A binder for peach thaumatin-like protein 2 faces a mixed surface: exposed aromatic rings lie among acidic and basic side chains, and covering the rings risks cutting those charges off from water. Here an 81-residue minibinder was altered stepwise, each candidate built on the best design so far, the template. All structures and binding effects were computed, not measured.

Target: ATMSFKNNCPYTVWPASFGNPQLSTTGFELASQASFQLDTPVPWSGRFWARTRCSTDASGKFVCETADCDSGQLMCNGKTGIPPATLAEFTIAAGGGQDFYDVSLVDGFNLPMSVTPQGGTGTCKMGSCAANVNLVCPSELQKIGSDGSVVACLSACVKFGEPQYCCTPPQETKEKCPPTNYSQIFHEQCPDAYSYAFDDNKGLFTCSGGPNYLITFCP

Starting binder: MIEVEKERDGDDYRFYVHYTDDDGNEYDMTLDEDDLPENYDDDDVGDEGFVFAFAAVMIHKHLRDPEALREAIEYLNERMQ

This is the structural model for those sequences.
């Protein structure tokens, strides 16, 4: 599939990928109002995110204030983003079968994002978190940037690591792991995104027939 | 290894998903029809391939296990072609 990226934020972002098979482009710079395209293999499964507030330090190491992949360079090369990070997630089927896609806040939020199928058959709705969750982020979940502003919002899973938030044993089933006050804050802002691990009936989308996808930052 | 078993429970379907990771840890999950995405074609509810794909996505998100996702993608590609 062809993945198109559009940066509607008033700041530069550095999108990144992790997937199977690994893409030839695992990190790139995307200035405000710029666009970029890349192709995935078919089949493919993976995720995209965007790093923010990236710079090269005096030793030549590339680092970002949010969603850094800890590679020291622009390309993430098979490393995932350090939470918090808004994720766009994909399972791209062979033969025009059903694709699955979502915007996920399970790893927290750093910037608004949407995923829009281009073409395809079936429901093919936009998945999104278009609200700036940082504005309503509880103080205990806030990530503060170098300038003192809230630059990202941790999920409770990322912050506390406890089974009730991560839905890990002994709370590894939907019945044992209901939404929490924290996940409901995310859900109220972004009802079309995952707010926690078992949000599948609201956060997971499907489209068939080999569509392409538009990923928009700050839609 | 992901295994999916479909069972009819009255007027509804229930799916049992069993996953064994590369370390030999075993995980079980149960999915009802109401757990499936609201935004998909209902005609696919009984399709084993669709349920396997959905379960694979849920396993990846829940366990954060890239090997589980890779195995599931291979399985889906064999069954969806």

The first candidate combined E38D, N39D and M58E. In a binder loop, E38 shared a backbone hydrogen bond with target N201 and N39 touched target T123 and F205, while M58 in helix 2 lay against target F198 and D200. It was predicted to bind worse and was dropped. No reliable pose emerged, perhaps because the added acids were unwelcome near target D200.

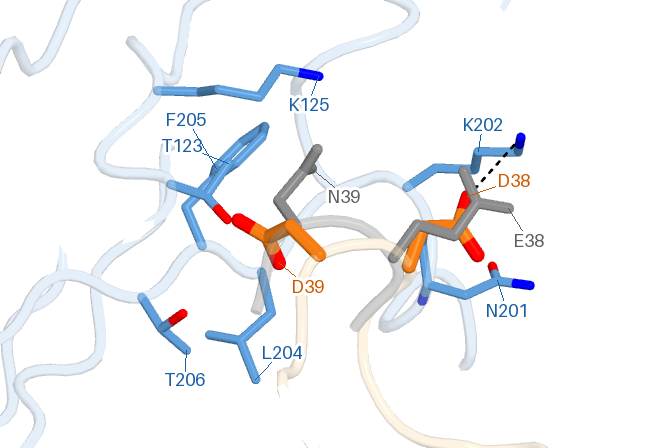
E38D and N39D near target T123, N201 and F205, with old side chains gray, new ones orange and target residues blue. The close-ups each come from a single predicted structure, whose polar contacts are dashed; a bond that most other predictions lack is treated as absent in the text.

P66E changed a helix 3 proline that grazed target F18. Predicted binding stayed about level, leaving the template unchanged. The glutamate hydrogen-bonded to target S45, but the pose shifted and contacts elsewhere were lost, possibly cancelling the gain.

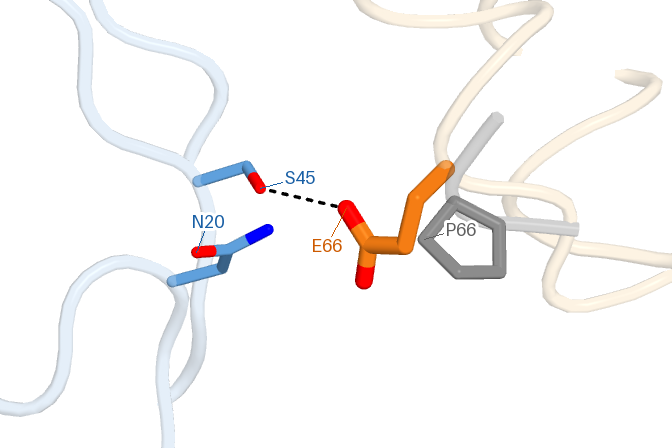
P66E beside target N20 and S45, with the old binder overlaid on the new pose.

Next came P37Q and A53V. Loop residue P37 rested on target L204, and A53 in helix 2 on target F100. This was a poorer predicted binder and was set aside. It could not be placed with confidence, and neither change could be singled out.

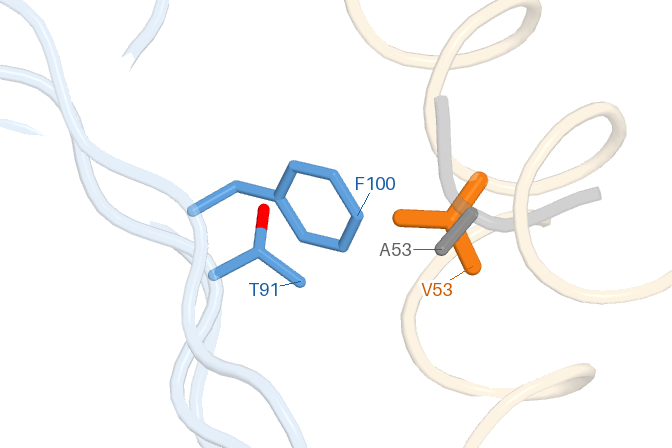
A53V beside target T91 and F100.

G46E, I73V and N77Q followed. G46 in helix 1 had no lasting contact; in helix 3, I73 touched target P43 and S45, and N77 touched target P43. The candidate was predicted to bind far better and became the template. In a shifted pose, V73 and Q77 reached target N20, binder D32 formed a salt bridge with target K174, and E46 remained unengaged. Reseating helix 3 may have helped, though no change was tested alone.

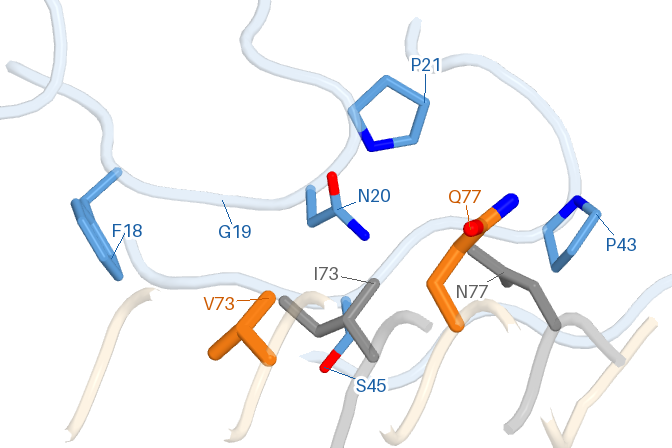
I73V and N77Q near target N20, P43 and S45, with the old binder overlaid on the new pose.

Another candidate carried F50D, R64F and E74N. F50 in helix 2 covered target Q98 and F100, loop residue R64 paired with target D107, and E74 in helix 3 touched target N20. Predicted to bind far worse, it was discarded. There was no trustworthy pose; losing an aromatic contact and a salt bridge together was a plausible cause.

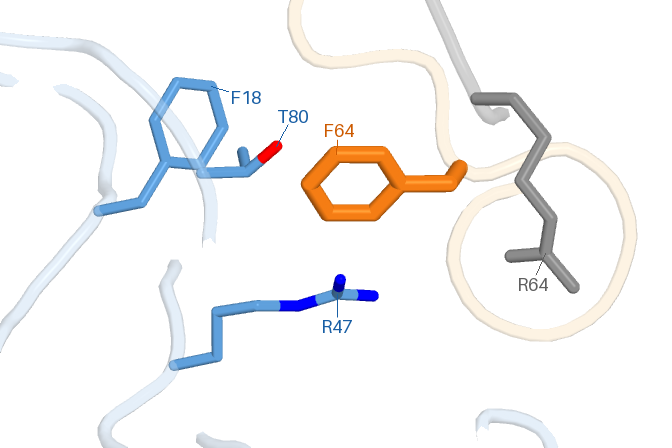
R64F with target F18, R47 and T80, the old binder overlaid on the new pose.

F54L and P66L replaced a helix 2 ring lying on target F100 and L204, and the proline skimming target F18 and T80. The result was a comparable predicted binder, so the template stood. The pose moved, with L54 retaining target F100 and L66 settling on target F18. In this pairing, the ring seemed dispensable.

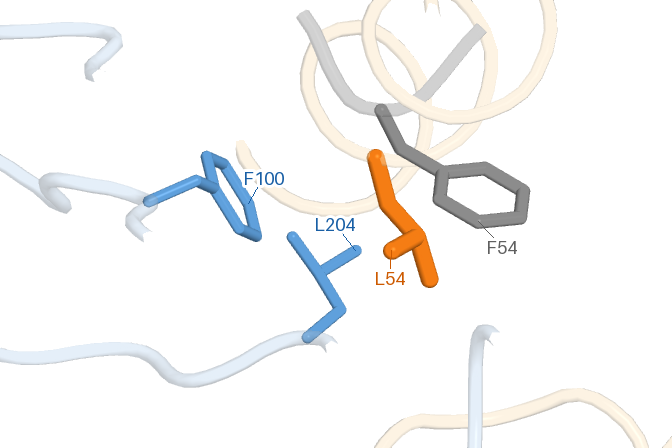
F54L beside target F100 and L204.

E38A trimmed a loop residue that leaned on target K202. Predicted binding hardly moved, and the change was not kept. A38 touched target F205 and hydrogen-bonded to target L204 through its backbone, suggesting that this position needed little from its side chain.

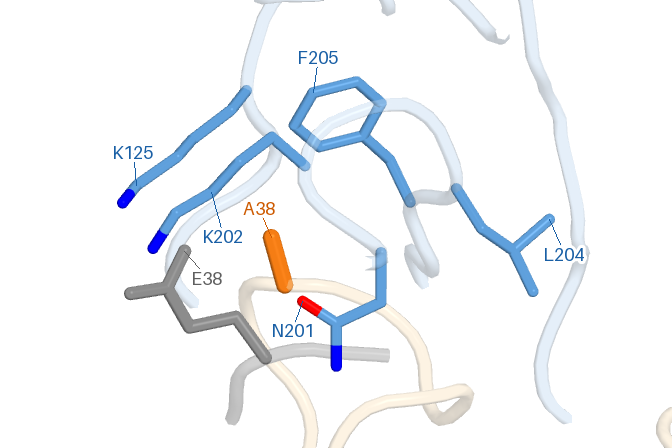
E38A near target K202, L204 and F205.

F54I again replaced the ring on target F100 and L204. This candidate was a far poorer predicted binder and was dropped, with no dependable pose. Since leucine had been tolerated alongside P66L, shape was the likelier problem than size: isoleucine branches next to the backbone and may have fitted this helix position badly.

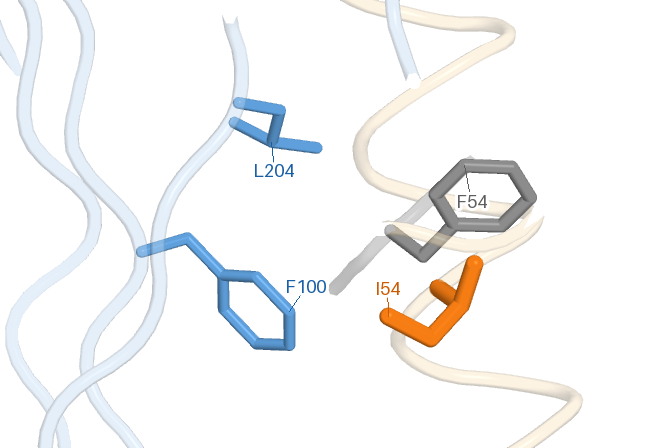
F54I beside target F100 and L204.

L69M altered a helix 3 leucine touching target F18 and R47. It was predicted to bind worse, so leucine stayed. Methionine met target F18, S45 and G46 but no longer R47; that loss, or its greater flexibility, may have been the cost.

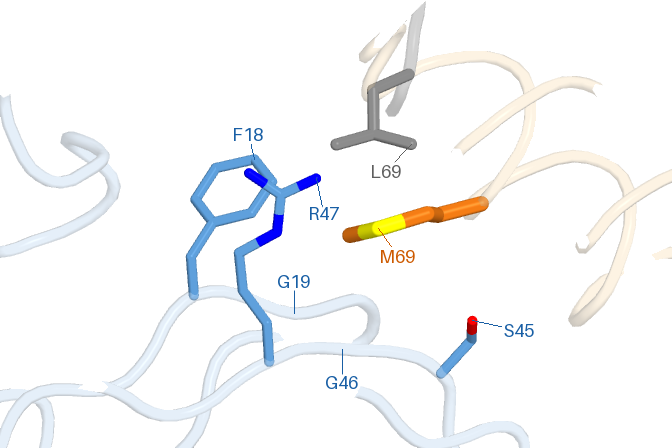
L69M near target F18, S45 and R47, with the old binder overlaid on the new pose.

L31F, D34N and R64Y came together. L31 in strand 3 touched target F198, the backbone of loop residue D34 bonded to target K202, and R64 paired with target D107. The trio was predicted to bind far worse and was abandoned. F31 kept its partner, N34 lost its hydrogen bond, and Y64 touched target V106 and hydrogen-bonded to target D107. A neutral bond may have been a weak substitute for the salt bridge, though the other changes could share the blame.

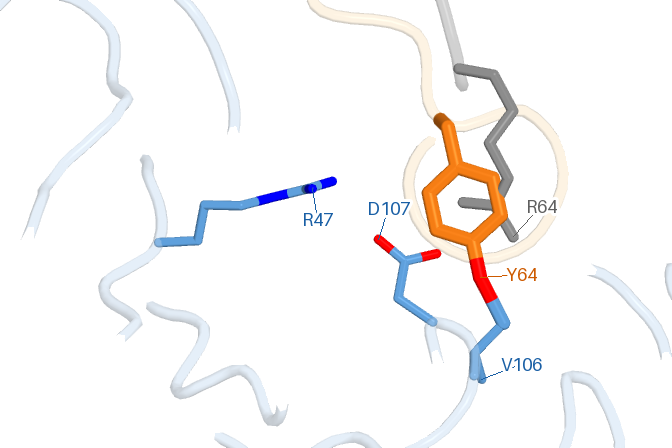
R64Y near target V106 and D107, with the old binder overlaid on the new pose.

D12E and T30V changed strands 2 and 3. D12 had no regular partner, while T30 touched target T173 and shared a backbone hydrogen bond with target E172. Predicted binding was much the same, and neither change was retained. E12 stayed unengaged and V30 preserved both contacts, which apparently did not need threonine's hydroxyl.

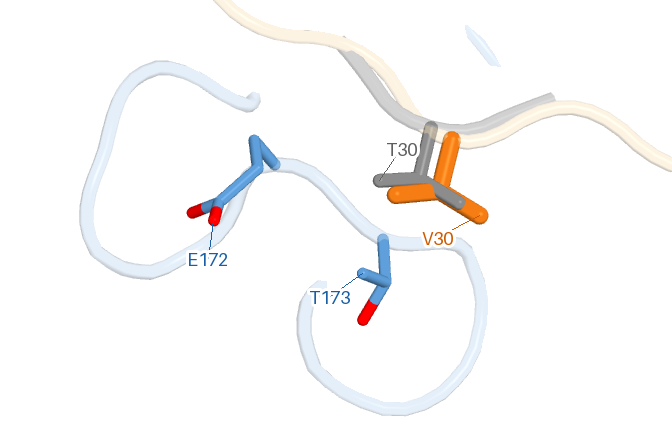
T30V beside target E172 and T173.

H62I replaced a helix 2 histidine that lay against target C167 and hydrogen-bonded to its backbone. This better predicted binder became the template. I62 instead nestled against target A197 and F198, suggesting that nonpolar packing was worth more here than the hydrogen bond. Farther away, binder L76 and M80 picked up target P43 and A94, respectively.

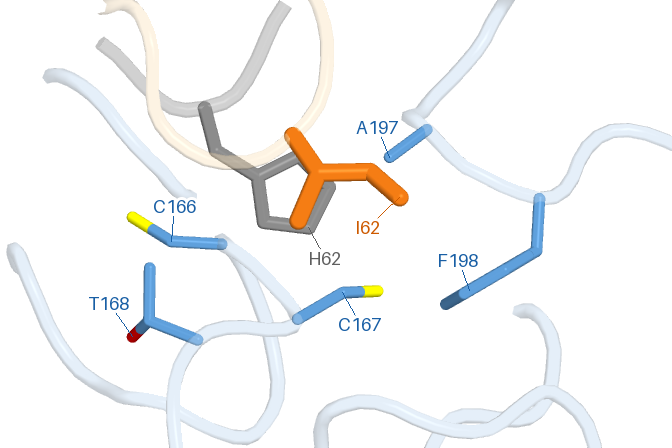
H62I near target C167, A197 and F198.

D34Y changed a loop aspartate that by now only brushed target K174 and K202. It made little difference to predicted binding and was left behind. Y34 hydrogen-bonded to target K202 through its backbone, so the ring probably added little.

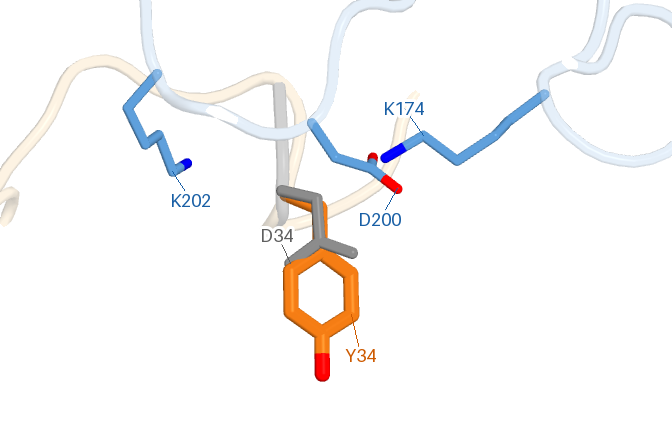
D34Y near target K174, D200 and K202.

A53I and L69Y revisited the alanine on target F100 and the leucine now touching target F18 and S45. The pair was predicted to bind far better and gave a new template. I53 spanned target T91 and F100, while Y69 covered target F18, S45 and G46 and hydrogen-bonded to target R47. Tyrosine thus offered methionine's contacts plus a polar link. That link, fuller packing at position 53, or both could explain the gain.

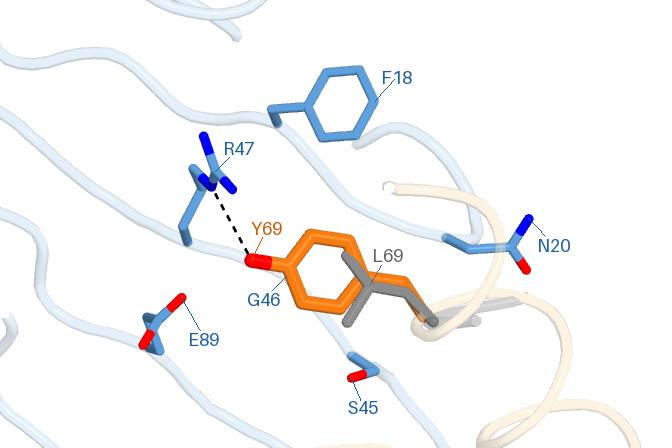
L69Y near target F18, S45, G46 and R47.

D32E lengthened a strand 3 acid that paired with target K174 but sat near the like charge of target E175. Predicted binding was about equal, and the template remained. E32 lost the salt bridge and kept the acidic neighbor; new contacts from binder T30 and L36 may have compensated.

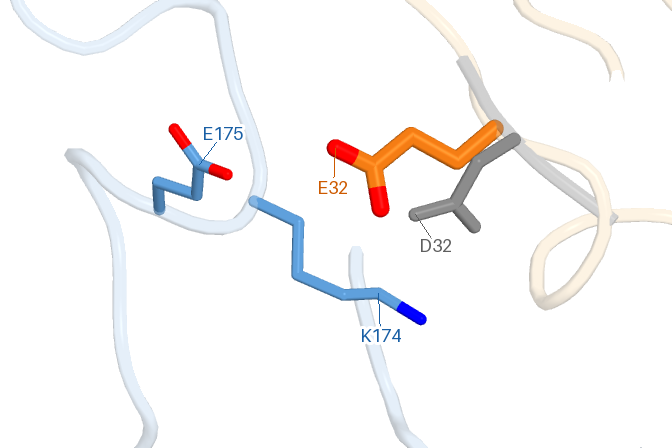
D32E beside target K174 and E175.

H60Y, I62L and Y69R were tried together. H60 in helix 2 hydrogen-bonded to target R47 and E89, I62 touched target F198, and Y69 bridged target F18, S45, G46 and R47. This far poorer predicted binder was rejected. No convincing pose was found; an arginine facing target R47 could have been repelled, but the three effects could not be separated.

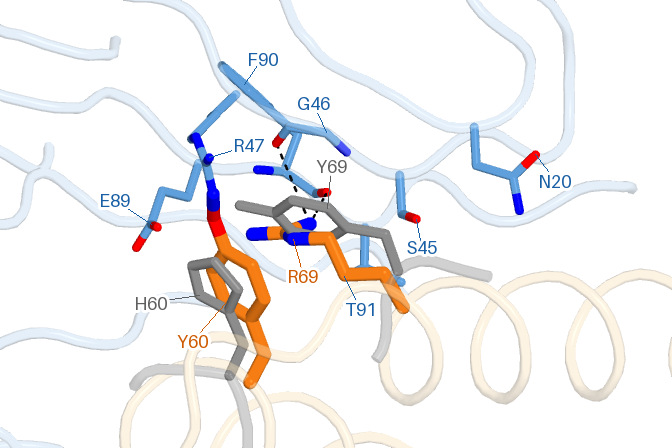
H60Y and Y69R near target S45, R47 and E89.

The best design overall carried G46E, A53I, H62I, L69Y, I73V and N77Q. It was predicted to bind far better than the start, with a confidently modelled interface.

Final binder: MIEVEKERDGDDYRFYVHYTDDDGNEYDMTLDEDDLPENYDDDDVEDEGFVFIFAAVMIHKILRDPEAYREAVEYLQERMQ

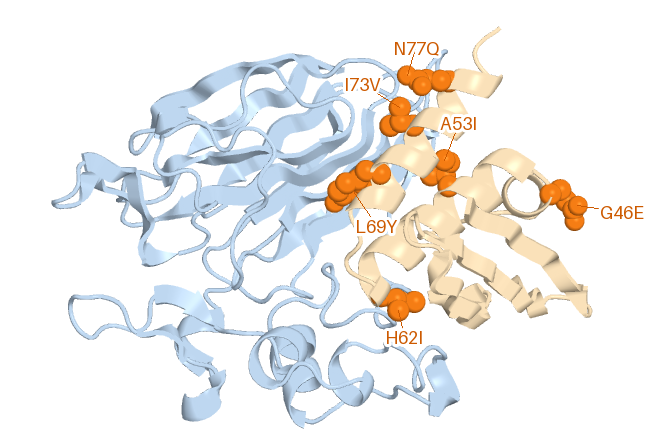
The final complex, with the target pale blue, the binder pale orange and side chains that differ from the start as orange spheres.

The predictions favored a nonpolar face on binder helix 2: F50 and I53 on target F100, V57 on target L204, and I62 on target F198. On helix 3, they favored a design with tyrosine at 69, reaching both target F18 and R47, and a compact valine at 73, although both arrived with other changes. Target charges had matching partners, with binder H60 meeting target R47 and E89, binder K61 meeting target E89 and D102, and binder R64 meeting target D107. Binder positions 30, 34 and 38, which bonded through the backbone, were more forgiving.

The clearest changes to avoid, each predicted to weaken binding on its own, were isoleucine at binder position 54 and methionine at 69. Grouped changes argued more tentatively against acids at 50 or 58, arginine at 69, and trading the positive charge at 64 for an aromatic ring.